The target is armadillo repeat-containing protein 1 from the turkey, Meleagris gallopavo, represented by a sequence that may cover only part of the protein. Its binding site combines an N-terminal loop, nearby helices and a short loop between helices.

Target: MNSTMSEEPDALSVVNQLRDLAADPLNRRAIVQDQGCLPGLILFLDHPSPPVVHSALLALRYLAECRANREKMKGELGMMLSLQNVIQK

Starting antibody Fv: VH: QVQLQQSGPGLVKPSQTLSLTCGISGDSVSSTGSIWNWLRQSPSRGLEWLGRTFYYGSWNNDYAVSMKSRITINPDTSRNQFSLQLNSVTPEDTAVYYCARGKSIDGFPILFALDVWGRGTLVTVSS VL: QSVLTQPPSASGTPGQRVTISCSGSSSLVRTPGVNWYQQVPGKPPKLLIYYNSNRPSGVSDRFSGSKSGTSASLAISGLQSEDEADYYCEAYDLSLKTVVFGGGTKLTVL

Here is the predicted structure of the unmutated complex.
Amino acid sequence: MNSTMSEEPDALSVVNQLRDLAADPLNRRAIVQDQGCLPGLILFLDHPSPPVVHSALLALRYLAECRANREKMKGELGMMLSLQNVIQK
Amino acid sequence: QVQLQQSGPGLVKPSQTLSLTCGISGDSVSSTGSIWNWLRQSPSRGLEWLGRTFYYGSWNNDYAVSMKSRITINPDTSRNQFSLQLNSVTPEDTAVYYCARGKSIDGFPILFALDVWGRGTLVTVSS
Amino acid sequence: QSVLTQPPSASGTPGQRVTISCSGSSSLVRTPGVNWYQQVPGKPPKLLIYYNSNRPSGVSDRFSGSKSGTSASLAISGLQSEDEADYYCEAYDLSLKTVVFGGGTKLTVL
């Protein structure tokens, strides 16, 4: 008999955890190499809650402190922001 | 309701390749947010994760460090299933093998939990 | 060797509250979250708690989870005979891209 995940954790709890992980320099490359983390953090920049947006920005800032991450981050931010502008218009 | 149906032989000779298949109903192997895992369990080693495959913009595979040289996990979108191949087996690979769906939390593949499990397949490696 | 440590056994009587601990190195417990699984003999594991403290649909509110520092805890209140099972904690190691399970705790209901 299976138990299924029907509700997601609070967005602030999740983004704060990602921010705290990103604050550790040893995690920064692994976080960006995961296919979903950058797009997910970028989408949280459009979240209606200001604390969620703030923590997502801090997480992204920490990840950018790893120089090896910067080219991938530039590409993801540019593409995601372009898509968000088209959808919101 | 998501269900997983495992198939494959229960007896494999040493040095051969163990091959198992996991069929999926109620979900798609290519669904973003679903992560497809193989695990095994034995009395001596307990629960052991072997690897995963998932689609997020492209296909991704991650394998346990101890297994990387011998393991392949492949999705099959046309049959809506995913497979395990473990090469060069020894009697220490005897275990119950499970497939399991991981569901990503808030869309982050590094945040996932195994919410649907197959019934398990006992695989014995013996001459 | 497993880096998630659980006591090998736990016990209680019906109606009691029992806790099961899961401790690990800072690199593993620093992960995004800890999951818990229940395994009744002869059956596959079943997800019990995800992301530290969330219950999936179909899991009794007698089960709760928490995480503090380098350890996590599963609590079972109002212990019942059907709670007799093995319990596993699990976490994801970001740097190794590897899922790690604890060694399991066999819960006996006396």

Every structure here is a computed model, and every binding outcome is a prediction drawn from those models. Numbering is sequential along each chain. Antibody residues carry VH or VL, and unprefixed residues belong to the target. Each mutant is built on the running best, initially the starting antibody, and compared with it.

Combining VH F108A, VH I110L and VL P32F is predicted to diminish binding severely. Beforehand, VH F108 in CDR-H3 nestles among V14, L18, C37, G40 and F44, VH I110 meets D34 and C37, and VL P32 meets L21. The mutant cannot be placed reliably. Alanine plausibly leaves the hydrophobic patch uncovered, though the other substitutions may contribute.

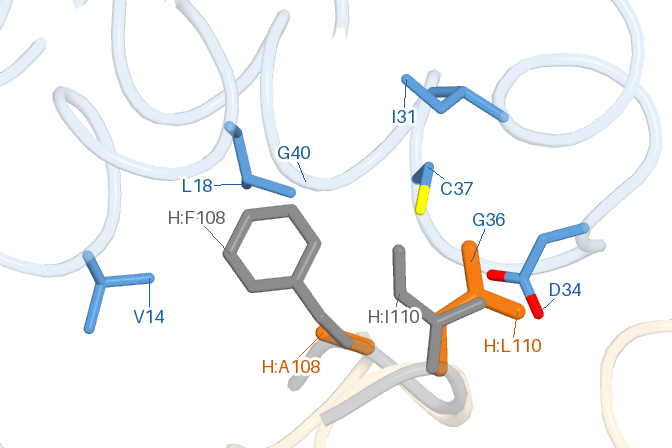
VH F108A and VH I110L overlaid on the earlier pose near L18, D34 and C37, with old side chains gray, new ones orange and target residues blue. Here and below, any dashes link polar atoms that lie close in one sampled model; the text follows the consensus of the predictions, so the two can differ.

With VH D115E and VL T31F, predicted affinity decreases. VH D115 originally touches M5, while VL T31 in CDR-L1 hydrogen-bonds to Q17 through its backbone. Both replacements are larger and might crowd these contacts, but the mutant's pose is too uncertain to tell.

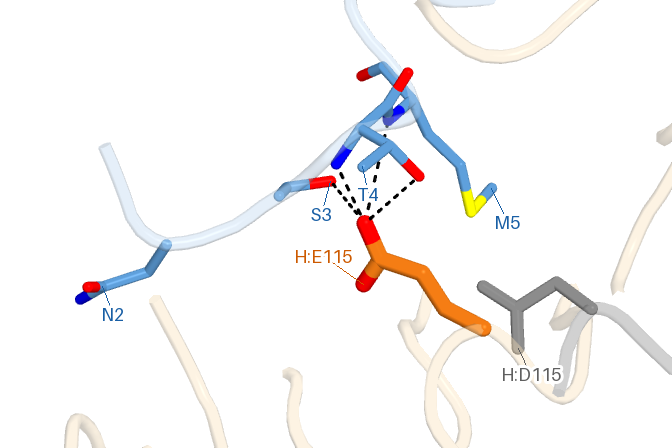
VH D115E beside N2, S3, T4 and M5.

VL P32S alone is expected to reduce affinity. The proline lies against L21, and its backbone hydrogen-bonds to Q17. No dependable model emerges for serine, which may sacrifice both nonpolar contact and loop rigidity.

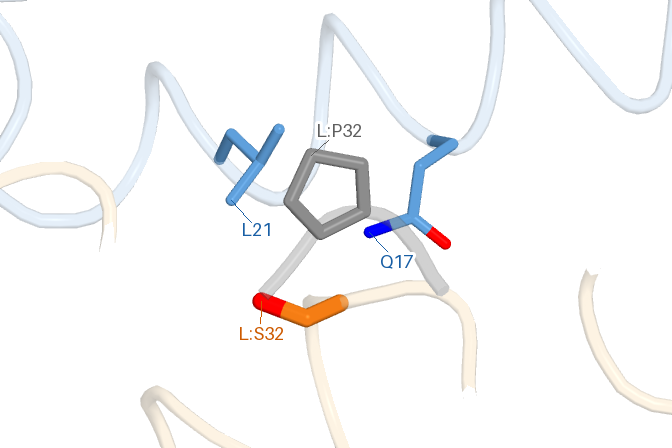
VL P32S beside Q17 and L21.

VH Y56I, in CDR-H2, leaves predicted affinity about the same. Tyrosine covers Q35 and G36, whereas isoleucine reaches only Q35, and some hydrogen bonds to M5 and S13 disappear elsewhere. The ring seems dispensable here, but the starting antibody remains the running best.

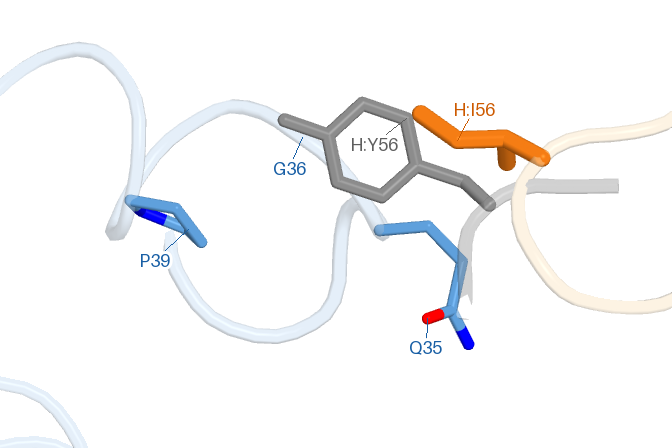
VH Y56I near Q35, G36 and P39.

Together, VH F108L, VL R30I and VL K97S are predicted to impair binding, and the mutant's placement is unclear. The two original VL residues only graze the target, whereas VH F108 is deeply engaged. Leucine may fill its patch less fully, although losing two positive charges could also matter.

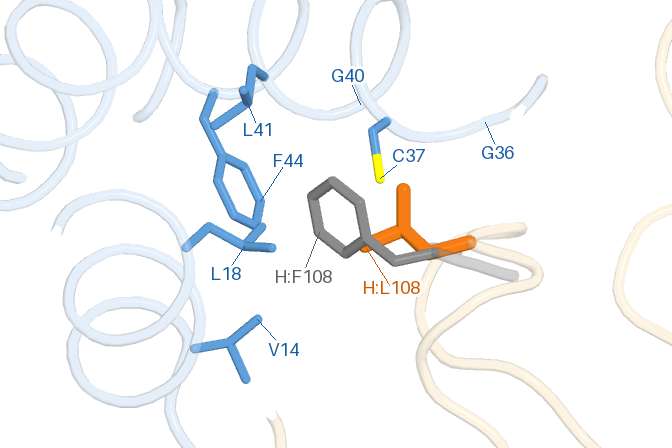
VH F108L overlaid on the earlier pose among V14, L18, C37 and F44.

Pairing VH P109Y with VH I110L is predicted to boost binding. VH Y109 trades proline's contact with G36 for a backbone hydrogen bond to D34. VH L110 keeps D34 and C37, reaches I31 and also bonds to D34 through its backbone. Removing proline frees a backbone NH and may let CDR-H3 settle closer, though neither substitution is tested alone. This mutant becomes the running best.

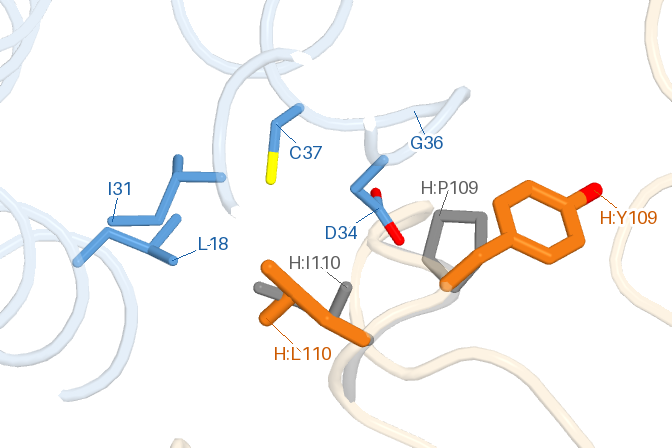
VH P109Y and VH I110L near I31, D34, G36 and C37.

Predicted affinity is essentially unchanged by VH N60T. Threonine preserves asparagine's hydrogen bond to Q35 while making less contact with it, so either small polar residue seems adequate. The substitution is not kept.

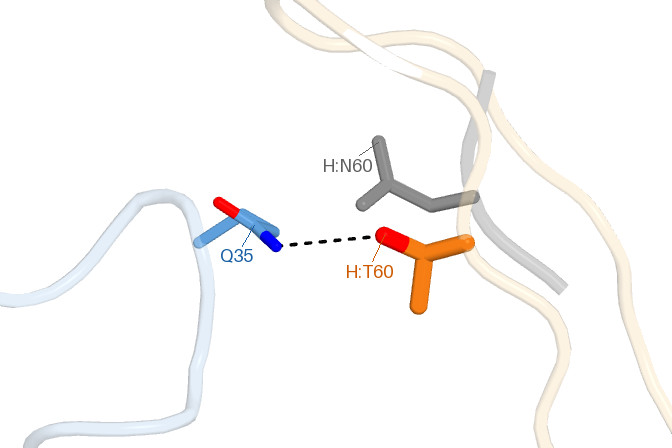
VH N60T beside Q35.

VH I105N with VH G107N is expected to reduce affinity sharply. VH I105 had rested against M5 and P9, with VH G107 just brushing G36. No trustworthy pose is found. Asparagine may suit the nonpolar M5 and P9 poorly, and replacing glycine may strain CDR-H3.

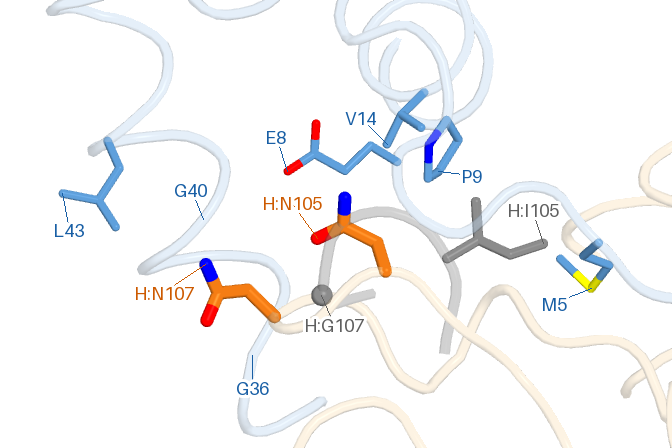
VH I105N and VH G107N near M5, P9 and G36.

Predicted affinity increases with VH N60W, VL Y51F and VL L94I. VH W60 gives up the hydrogen bond to Q35 but still lies against it. VL F51, lacking the hydroxyl, loses a bond to the S13 backbone yet contacts P9, S13, V14 and Q17. VL I94 keeps N27 and exchanges L21 for I31, while VH Y109 gains a backbone-to-backbone bond with Q35. Better surface fit may outweigh the lost bonds, and all three substitutions enter the running best.

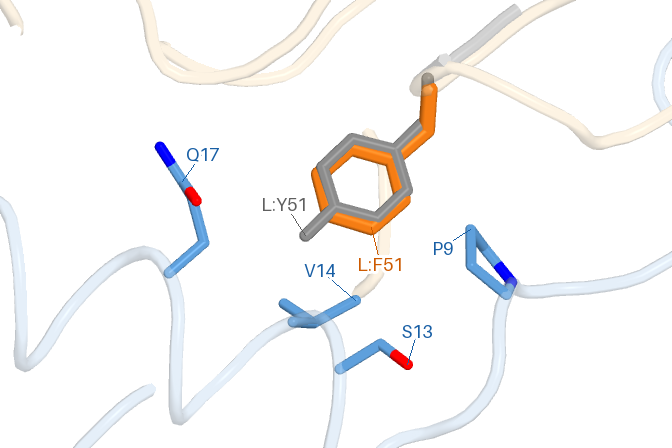
VL Y51F beside P9, S13, V14 and Q17.

A mutant carrying VH F54L, VH Y109R and VL F51S is predicted to impair binding greatly. It removes rings from two residues touching Q35 and from the one spanning P9 to Q17. Lost aromatic surface is a plausible cause, but no reliable complex is available to support it.

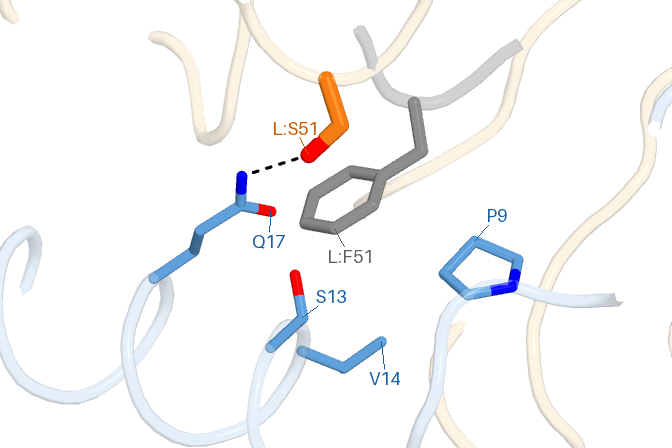
VL F51S near P9, S13, V14 and Q17.

On introducing VH Y56G, VH D106A and VL I94D, predicted affinity decreases steeply. The old side chains meet Q35 and G36, E8 and F44, and N27 and I31, respectively. The new arrangement is uncertain. Two side chains shrink and a charge replaces the one beside hydrophobic I31, which probably outweighs any relief from removing an acid near E8.

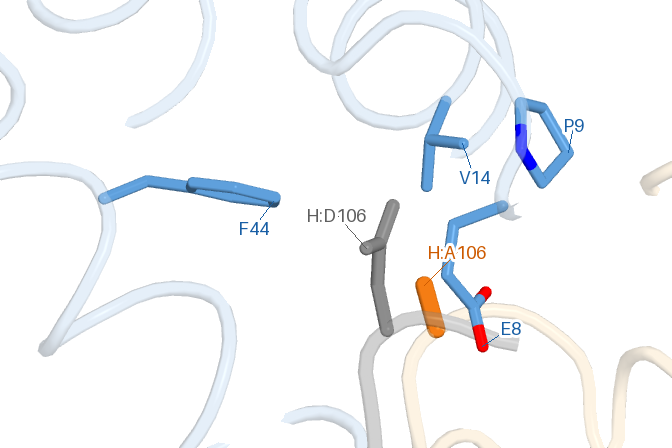
VH D106A near E8, P9, V14 and F44.

VH Y56R plus VL P56A is predicted to diminish binding substantially. Arginine only skims the Q35 and G36 surface that tyrosine covered, and alanine keeps S3 but loses T4. The backbone bond between VH Y109 and Q35 also disappears. Both ends of the interface seem to loosen.

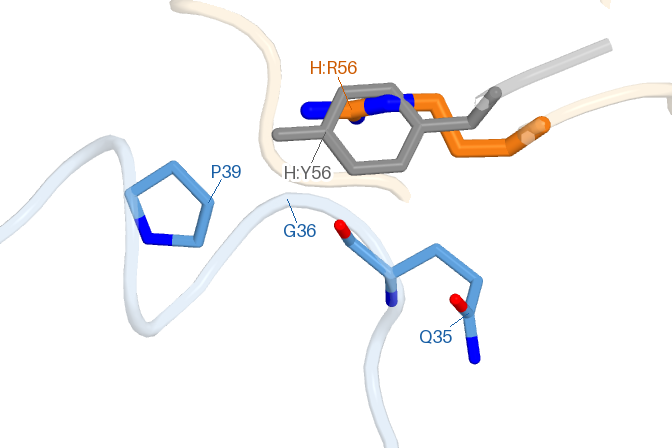
VH Y56R near Q35, G36 and P39.

The combination of VH W60Q and VL P32W is expected to reduce affinity. The new residues still touch Q35 and L21, respectively, but VH F54 and VH Y109 lose their hold on Q35. The cost may therefore arise through neighbors.

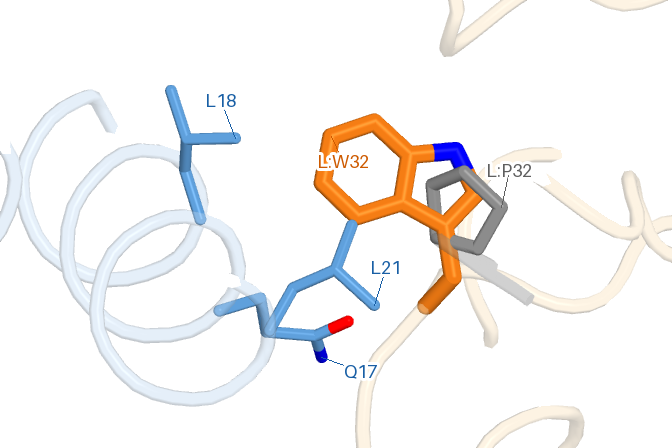
VL P32W near Q17, L18 and L21.

By itself, VH D106Y is expected to enhance affinity. Aspartate had placed a negative charge close to the negative E8. Tyrosine retains the backbone hydrogen bond to E8 and contact with E8 and F44, extends over P9, A11 and V14, and bonds to the backbones of P9 and A11. Relieving repulsion while filling space probably explains the gain, and this mutant becomes the running best.

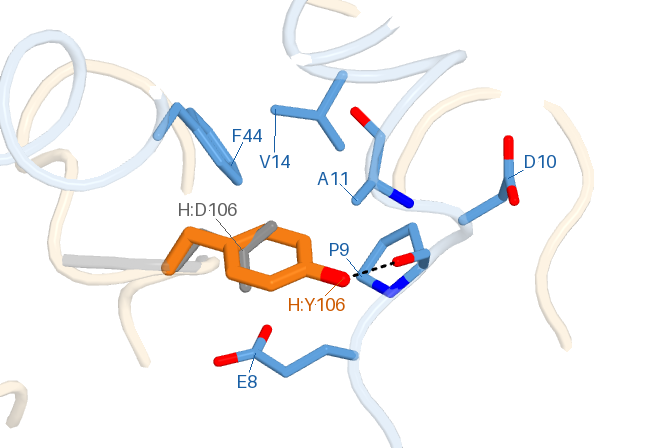
VH D106Y among E8, P9, A11, V14 and F44.

Predicted affinity decreases with VH W60Q, VL F51A and VL P56L. VH Q60 adds a hydrogen bond to Q35, and VL L56 reaches M5 as well as S3 and T4. However, VL A51 largely vacates the ring's footprint from P9 to Q17, and hydrogen bonds to N2 and Q17 vanish elsewhere. The added contacts apparently do not compensate.

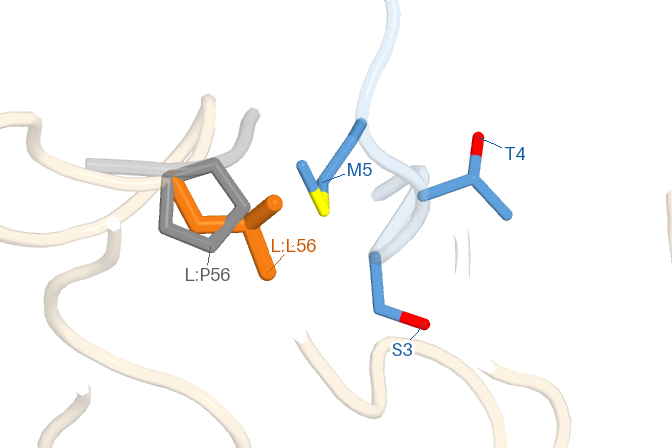
VL P56L beside S3, T4 and M5.

VH F108H, VH D115Q and VL N54V together are predicted to impair binding severely. Histidine keeps phenylalanine's contacts, adds L41 and bonds to the C37 backbone, while VL V54 adds E7 to its contact with P9. VH Q115 loses T4 and the bond to the M5 backbone, and backbone bonds to E8 and Q35 break elsewhere. Those losses, or burying a polar ring among hydrophobic residues, may account for the drop.

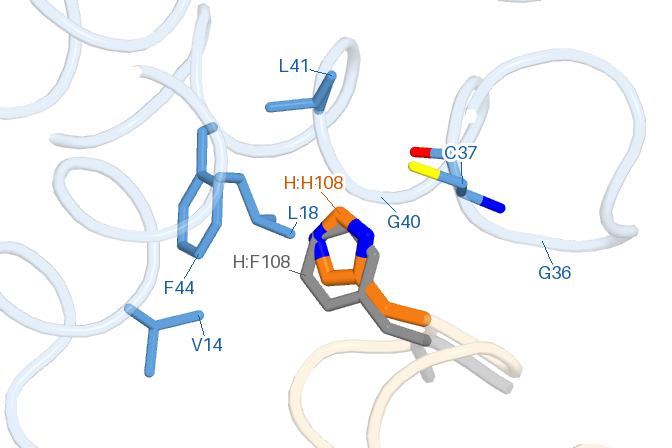
VH F108H among L18, C37, G40, L41 and F44.

The best design overall carries VH N60W, VH D106Y, VH P109Y, VH I110L, VL Y51F and VL L94I. Its predicted affinity is far higher than the starting antibody's, and its interface is modeled with confidence.

Final design: VH: QVQLQQSGPGLVKPSQTLSLTCGISGDSVSSTGSIWNWLRQSPSRGLEWLGRTFYYGSWWNDYAVSMKSRITINPDTSRNQFSLQLNSVTPEDTAVYYCARGKSIYGFYLLFALDVWGRGTLVTVSS VL: QSVLTQPPSASGTPGQRVTISCSGSSSLVRTPGVNWYQQVPGKPPKLLIYFNSNRPSGVSDRFSGSKSGTSASLAISGLQSEDEADYYCEAYDISLKTVVFGGGTKLTVL

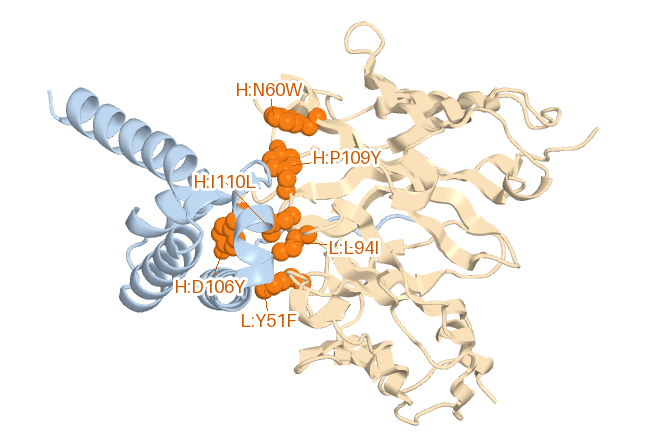
The whole final complex, with the target pale blue, the antibody pale orange and side chains that differ from the start as orange spheres.

For this target, the predictions favor an aromatic CDR-H3. The clearest evidence supports tyrosine at VH 106, covering P9 to V14 and bonding to the backbone without repelling E8. Proline is also preferred to serine at VL 32. Evidence from combined substitutions supports phenylalanine at VH 108 against L18, C37, G40 and F44, a ring at VL 51, and nonpolar side chains at VH 105 beside M5 and at VH 110 and VL 94 beside I31. Around D34 and Q35, the models favor backbone hydrogen bonds from VH Y109 and VH L110, with VH F54 and VH W60 alongside, while VH 56 appears to tolerate either tyrosine or isoleucine. They argue against an acid near E8, against small or polar replacements on the hydrophobic patches, and against new hydrogen bonds gained at the expense of close fit.